Engineer: The target is a plasmid stabilization system protein from Faecalibacterium.

Target sequence: MNYFIDVAASAQRDLADAFDYIDLNLKNPSAADKLVAIAWKKFRSLDTFPQRFSLVNDPFLSALGIRLIPVQNHLAFYKVDSSTQTVHILRFLYGHSDWQAILRADVLPI

Starting binder: MEEFEREILDVARELYSQFFGEPVPEGFVNKTLIFLAYLLFKMIKRNPKLFNLTDEEAERLMDRFFEAWEKQ

Predicted complex (target, then binder):
């Protein structure tokens, strides 16, 4: 079964920010390019068997079906929507960031 | 309007194919492809050789994308 891949606006901003930081602040354009290449290869791989990666180790986020895959020093967080056969890439966050707080804030109503 | 969106997606597919050496997978939604083109566009500006393009070819491809984007 093939799933559509949707990179949500927040994940787009996350990835663009990560690219710019590595490229411009760390002055390492080859690492920035590699991050993009590896990220897209991993995103496209979710078109088959997208539930093969673990749910996040957080009871609230796990109950919402949020999963993660490592991409170099970052984590891509995603959710599988079987009703639309779509994988939604929700966030792309540095692995040592407070991603639990960030993701919990994303899913809570104001 | 449809022609401009088609041109943007055509440029995105060309950028993908040049960078990855393979055609775009069918499973990418249009907005995801357009975002990837934006990132690849930043890389092309810096180094067209990553895409097996001359400077002139890279500029033309970026002009097609930018022109279509402005008309959308």
């Amino acid at each position: 079964m093939n799933y559509f891949i949707d990179v949500a606006a927040s994940a787009q901003r996350d990835l663009a920010d990560a690219f710019d930081y590595i490229d411009l602040n760390l002055k390492n354009p080859s690492a920035a390019d590699k991050l993009v290449a590896i990220a897209w290869k991993k995103f496209r791989s979710l078109d088959t068997f997208p539930q093969r990666f673990s749910l996040v180790n957080d009871p609230f986020l796990s109950a919402l079906g949020i999963r993660l895959i490592p991409v170099q020093n970052h984590l891509a967080f995603y959710k599988v929507d079987s009703s639309t056969q779509t994988v939604h890439i929700l966030r792309f966050l540095y692995g040592h960031s407070d991603w639990q707080a960030i993701l919990r804030a994303d899913v809570l109503p104001i | 309007m449809e022609e401009f969106e088609r041109e943007i997606l055509d440029v995105a597919r060309e950028l993908y194919s040049q960078f990855f050496g393979e055609p775009v997978p069918e499973g990418f939604v249009n907005k995801t492809l357009i975002f990837l083109a934006y990132l690849l566009f930043k890389m092309i500006k810096r180094n067209p050789k990553l895409f097996n393009l001359t400077d002139e070819e890279a500029e033309r491809l970026m002009d097609r994308f930018f022109e279509a984007w402005e008309k959308q």

Analyst: All structures and outcomes here are computed predictions, not laboratory measurements.

Engineer: The first mutant is T32→S, in the binder's second helix. The threonine rests against target V7 and hydrogen-bonds to the backbone of I5 and V7. What does serine do?

Analyst: Computed binding is about the same, so the starting binder remains the reference, the best design so far and the one each new mutant is built on. Serine keeps both interactions with V7 but loses the bond to I5, which suggests that this bond and the threonine methyl are dispensable.

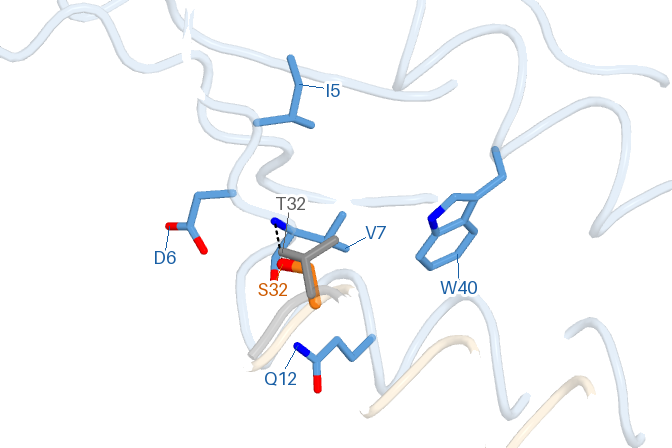
T32→S beside target I5, V7 and W40, with the old side chain gray, the new one orange and target residues blue. In every panel, a dashed line is a polar contact in that particular model; the text follows the consensus of the predictions, so the two can differ.

Engineer: What about F28→V? This phenylalanine, in the loop before the second helix, touches target I5, W40 and R44.

Analyst: The swap is predicted to improve binding, and this mutant becomes the reference. Valine touches only W40, while binder Y16 now lies against that tryptophan and hydrogen-bonds to it. Binder V29 loses its packing against I5, T32 its bond to I5, and F35 its contact with W40. The smaller side chain may give Y16 room to reach the tryptophan, outweighing those losses.

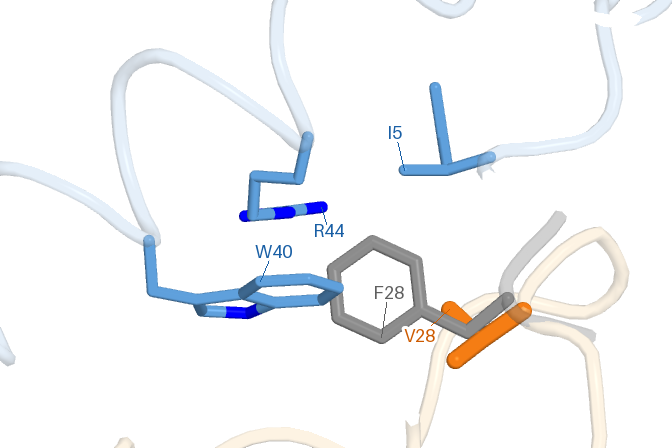
F28→V with target I5, W40 and R44.

Engineer: Next is F19→W + F20→W + K42→I. In the binder's first helix, F19 touches target A37 and F20 touches W40. K42, in the second, lies against the target's own F19 and forms a salt bridge with D20.

Analyst: Computed binding goes down, so the reference stays. Binder W19 leaves A37 and only grazes target D33, while W20 still meets W40. I42 keeps the contact with target F19 but cannot pair with D20. Elsewhere, binder V29 regains I5 and L39 loses target A16. The missing salt bridge or the bulkier rings could be responsible.

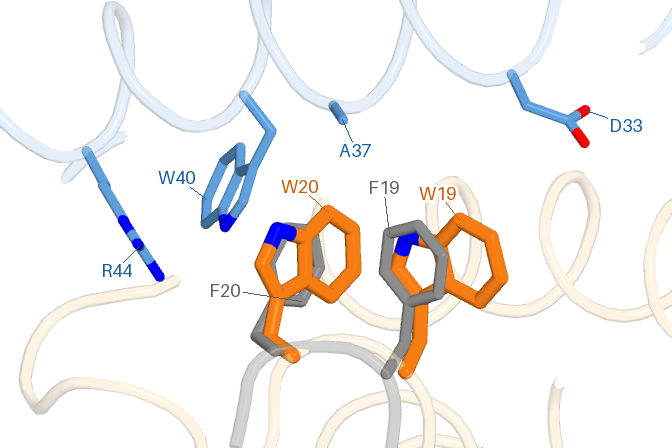
F19→W and F20→W near target D33, A37, W40 and R44.

Engineer: F66→L is in the third helix, where the phenylalanine has no lasting contact with the target. How does it fare?

Analyst: Computed binding goes up sharply, and L66 joins the reference. Leucine makes no lasting contact either, so the interface contacts do not explain the gain. It might let the binder's helices fit together better, but that is conjecture.

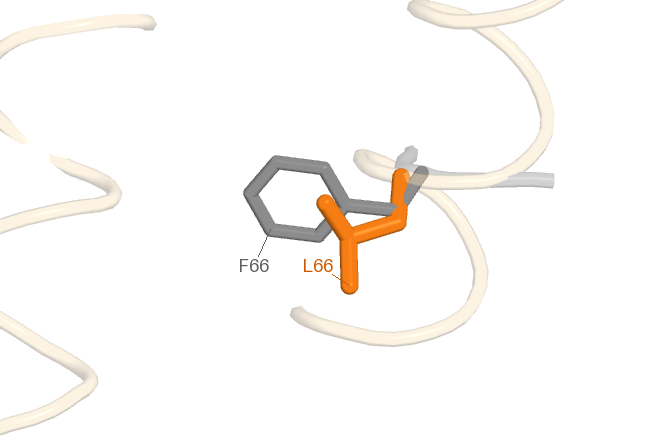
F66→L, with no target residue close enough to draw.

Engineer: Now E22→N + F35→D + L50→F. Among the binder's loop residues, E22 forms a salt bridge with target R44 and L50 brushes D33. F35, in the second helix, sits against target Q12 and L15.

Analyst: Together they are expected to hurt binding badly, and none is kept. The mutant has no reliable placement on the target, so its contacts cannot be read. Putting a charged aspartate beside nonpolar L15 is a plausible cause, as is removing the charge that pairs with R44.

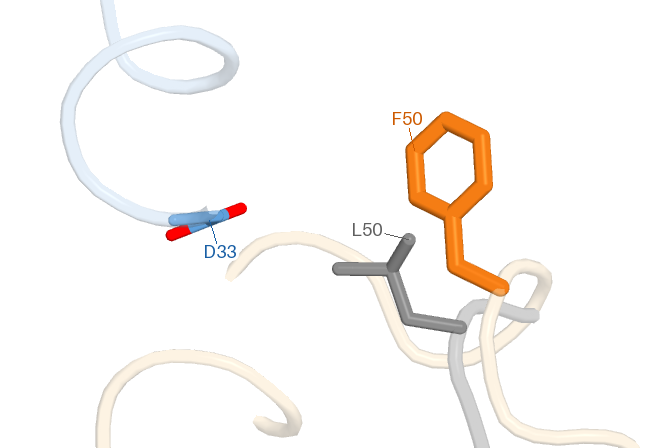
L50→F near target D33, with the mutant overlaid on the reference pose.

Engineer: And F20→Y + K42→Y + L50→I? Binder F20 touches target W40, K42 meets target F19 and D20, and L50 has only its glancing contact with D33.

Analyst: This set is predicted to impair binding severely, and the reference stands. How the mutant would sit on the target is uncertain. Tyrosine at 42 cannot form the salt bridge, and at 20 it brings a hydroxyl that may lack a partner, but their effects cannot be separated.

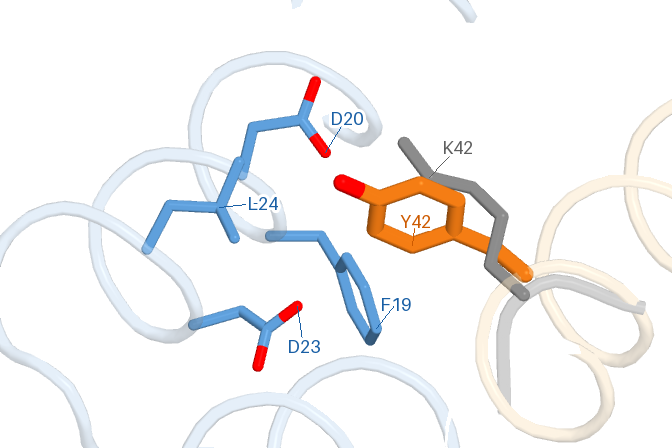
K42→Y with target F19, D20, D23 and L24.

Engineer: What happens with F20→Y + T32→K + F35→L? Binder F20 and T32 both touch target W40 in the reference. T32 also contacts V7 and bonds to its backbone, while F35 covers Q12 and L15.

Analyst: Computed binding goes down steeply, so these swaps are dropped. No dependable bound arrangement emerges. A long, charged lysine may not fit the space threonine occupies, and leucine lacks the broad face of phenylalanine. F20→Y also appears in the previous mutant, but its own effect is not isolated in either.

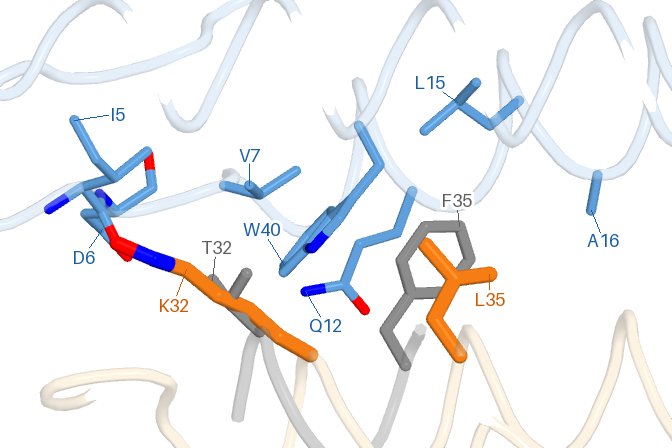
T32→K and F35→L among target V7, Q12, L15 and W40.

Engineer: F35→I + L36→F + M43→E all fall in the second helix. F35 contacts target Q12 and L15, L36 contacts W40, and M43 lies against target F19, D33 and V36.

Analyst: The combination is expected to hurt greatly and is not carried forward. The prediction cannot settle on a bound position. Glutamate at 43 would put a negative charge near D33 and two nonpolar side chains, which seems unfavorable, though the altered shapes at 35 and 36 could matter too.

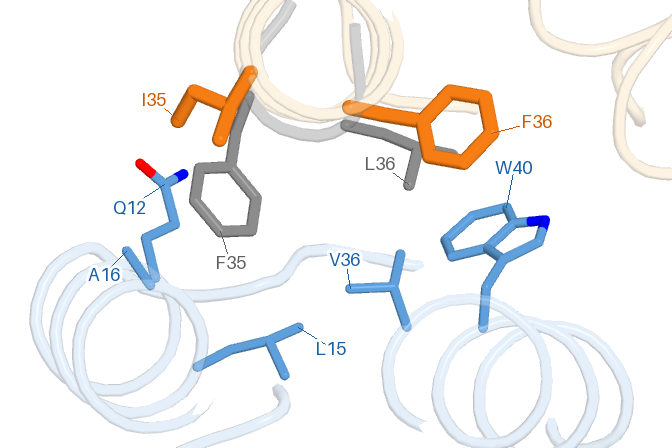
F35→I and L36→F overlaid on the reference pose, near target Q12, L15, V36 and W40.

Engineer: How about V29→A? This binder loop residue makes a backbone-to-backbone hydrogen bond with target I5 and touches D6.

Analyst: Predicted binding is essentially unchanged, and the reference keeps valine. Alanine preserves both interactions. The position appears to work mainly through its backbone, which pairs with the target's strand without needing the branched side chain.

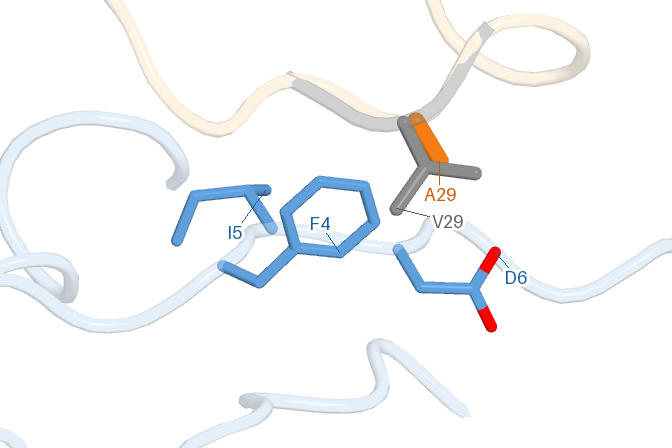
V29→A alongside target F4, I5 and D6.

Engineer: Next door is V28→L, where the valine touches target W40. What does an extra carbon do?

Analyst: It is predicted to impair binding, so valine stays. Leucine still touches W40, and the contacts alone do not explain the decline. Since valine is favored over both leucine and phenylalanine, this spot probably suits a compact side chain.

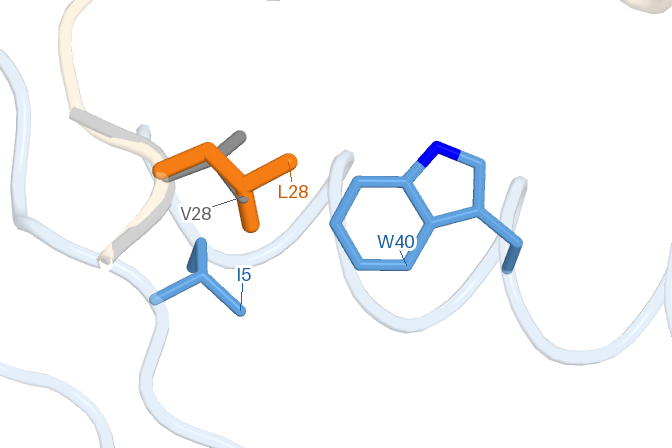
V28→L with target I5 and W40.

Engineer: Consider Y16→L + K31→R + K42→H. Y16, in the first helix, touches and hydrogen-bonds to target W40. In the second, K31 skims Q12, and K42 contacts target F19 and pairs with D20.

Analyst: Computed binding goes down a long way, leaving the reference in place. L16 loses its hold on W40, and H42 keeps target F19 without the salt bridge. Binder F19 also loses A37, and T32 loses W40.

There are gains as well. R31 forms a salt bridge with target D6, touches A8 and makes a backbone hydrogen bond to Q12. Binder W69 touches and hydrogen-bonds to Q12, and E22 leans against R44. These apparently cannot make up for what is lost, perhaps especially around W40 and D20.

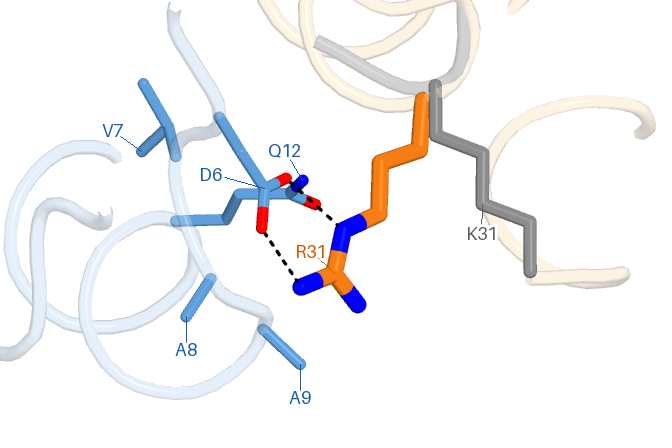
K31→R near target D6, A8 and Q12.

Engineer: What about E2→S + D10→P + K31→D? Neither E2, in the binder's opening loop, nor D10, in its first helix, has a persistent target contact. K31 only just reaches target Q12.

Analyst: This mutant is expected to help binding, and all three swaps enter the reference. S2 and P10 make no persistent contact, and D31 still only grazes Q12, so the contacts offer no explanation. A change in charge distribution or in the first helix's shape is possible, but no single swap can take the credit.

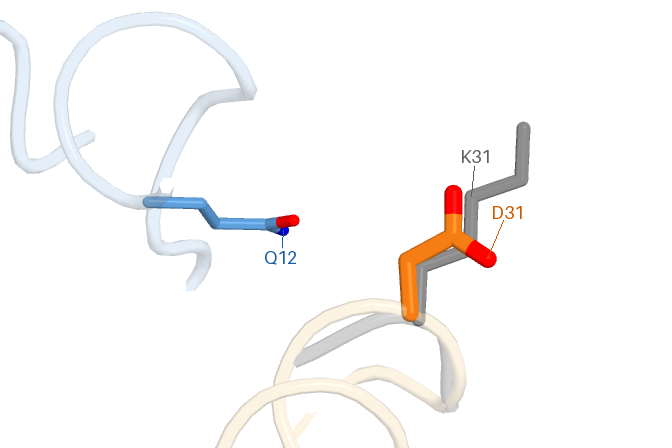
K31→D beside target Q12.

Engineer: G27→V adds a side chain to a loop glycine whose backbone hydrogen-bonds to that of target I5. What follows?

Analyst: Computed binding stays roughly level, and glycine is retained. Valine keeps the backbone bond and reaches target Y3 and D47, while binder E22 loses its salt bridge with R44. The gain and loss may cancel, or both may count for little.

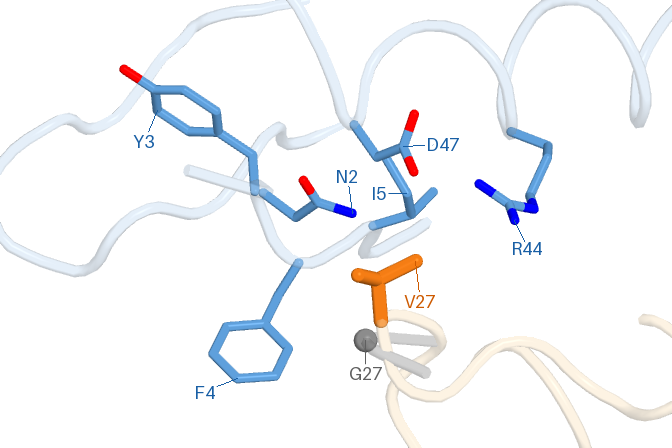
G27→V with target Y3, I5, R44 and D47.

Engineer: And V29→T? In the current reference, this valine touches target I5 and D6 and has its backbone bond to I5.

Analyst: It is predicted to make little difference, so the reference is unchanged. Threonine keeps the backbone bond and the D6 contact, adds a hydrogen bond to D6, and gives up the packing against I5. As with alanine, the backbone pairing seems to matter more than the side chain.

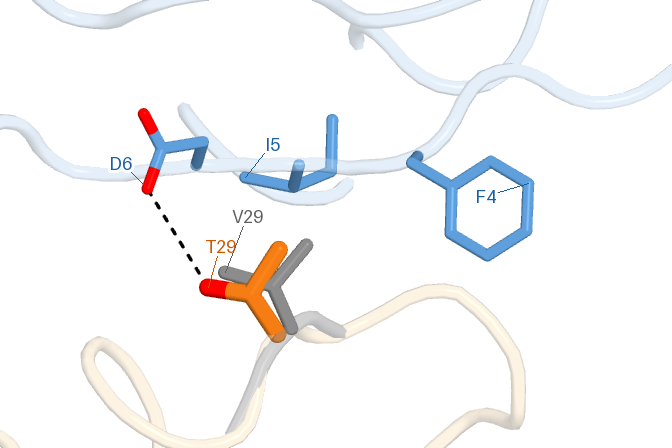
V29→T next to target F4, I5 and D6.

Engineer: What does F35→I do on its own? The binder's ring rests against Q12 and L15 on a target helix.

Analyst: It is predicted to impair binding strongly, and phenylalanine stays. Isoleucine touches Q12 but no longer reaches L15. Being nonpolar is apparently not enough here: the shorter side chain, branched close to the backbone, probably leaves unfilled the space that the ring covers.

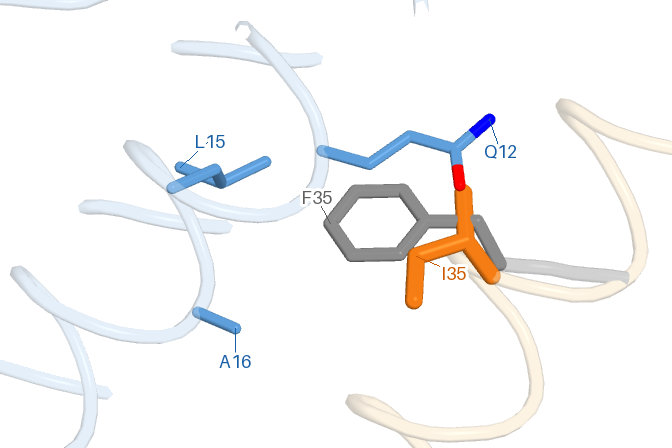
F35→I facing target Q12, L15 and A16.

Engineer: Next is Y16→I + L39→V + R46→V. Binder Y16 lies against target W40 and hydrogen-bonds to it. In the second helix, L39 nestles among target L15, A16, F19 and V36, while R46 touches P29 and forms salt bridges with D23 and D33.

Analyst: Computed binding goes down heavily, and the swaps are set aside. I16 and V46 have no stable contact with the target, and V39 reaches only V36. Each replacement is shorter, so lost packing, hydrogen bonding and charge pairing probably contribute, in unknown shares.

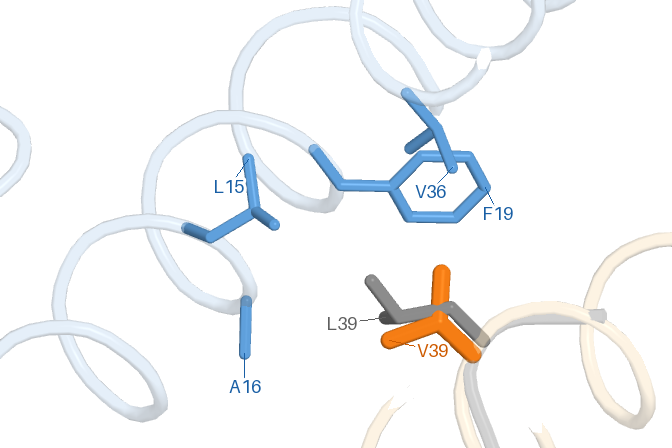
L39→V amid target L15, A16, F19 and V36.

Engineer: R60→E reverses a charge in the binder's third helix, where the arginine has no regular target contact. Does it matter?

Analyst: Expected binding hardly moves, and R60 remains. Glutamate does not engage the target either, so the charge is probably too remote to have much influence.

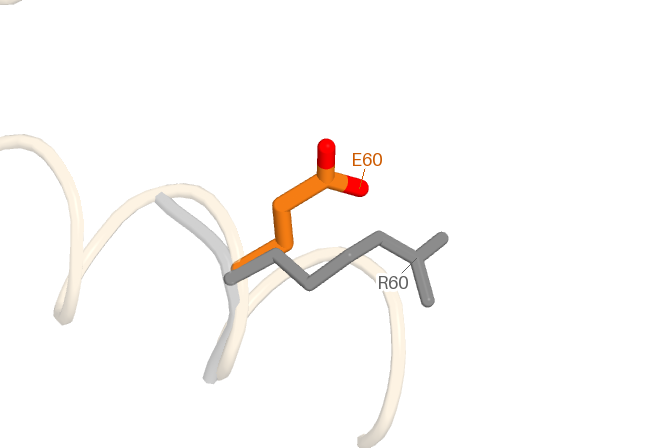
R60→E, with no target residue near enough to show.

Engineer: What about F35→W, again replacing the ring that touches target Q12 and L15?

Analyst: Computed binding is much the same, so the reference keeps phenylalanine. Tryptophan holds both contacts, reaches target V7 and hydrogen-bonds to the backbone of Q12, while binder L39 loses L15. Taken with the isoleucine result, this suggests the site favors an aromatic ring that reaches L15, with no clear reward for extra size.

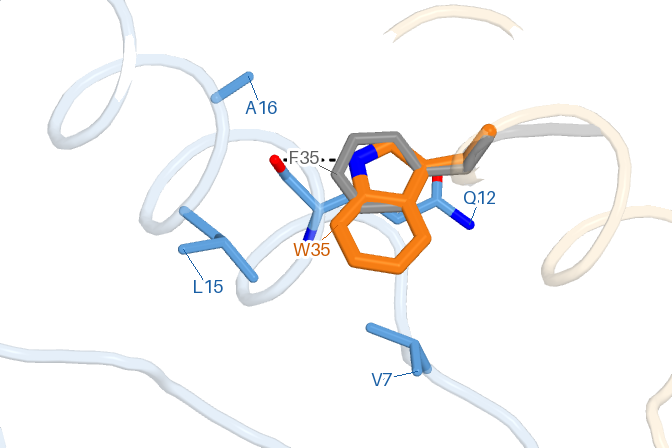
F35→W with target V7, Q12, L15 and A16.

Engineer: And G27→L, at the loop glycine that pairs with the backbone of target I5?

Analyst: It is expected to leave binding about where it is, and glycine stays. Leucine preserves the backbone bond and touches target N2, Y3 and F4, while binder V29 shifts its packing from I5 to F4. As with valine at 27, added contact near the start of the target chain seems to bring little net benefit.

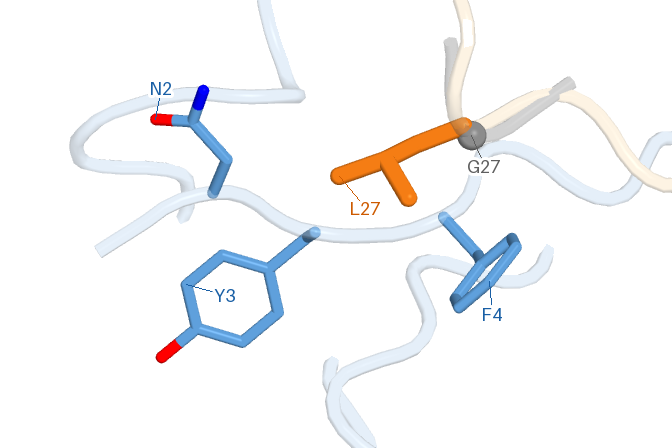
G27→L beside target N2, Y3 and F4.

Engineer: Which design comes out best overall?

Analyst: The one carrying E2→S + D10→P + F28→V + K31→D + F66→L. Its predicted binding is far better than the starting binder's, and its interface is modelled with confidence.

Final sequence: MSEFEREILPVARELYSQFFGEPVPEGVVNDTLIFLAYLLFKMIKRNPKLFNLTDEEAERLMDRFLEAWEKQ

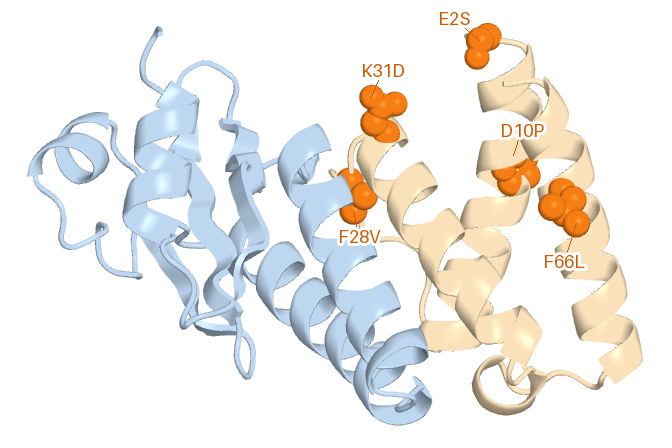
The whole final complex, with the target pale blue, the binder pale orange and side chains that differ from the start as orange spheres.

Engineer: So what does this target want from a binder?

Analyst: The predictions favor a second helix with a nonpolar face: an aromatic F or W at 35 against target Q12 and L15, followed by L39 and M43 against target F19 and V36. Beside that face, the best design has long, positive side chains, K42 pairing with target D20 and R46 with D23 and D33. Only position 35 among these is isolated by single swaps.

Target W40 is surrounded by binder Y16, which supplies a ring and a hydrogen bond, along with F20, T32, L36 and a preferably compact valine at 28. Nearby, binder F19 covers A37 and E22 pairs with R44. Positions 27 and 29 hold target I5 through their backbones and tolerate the side chains tried. Away from the interface, leucine is strongly favored over phenylalanine at 66.

The predictions argue against isoleucine at 35 and against leucine or phenylalanine at 28. Less certainly, because the swaps come in groups, they also disfavor acidic residues at 35 or 43, lysine at 32, shorter side chains at 16 or 39, and removing the positive charges at 42 and 46.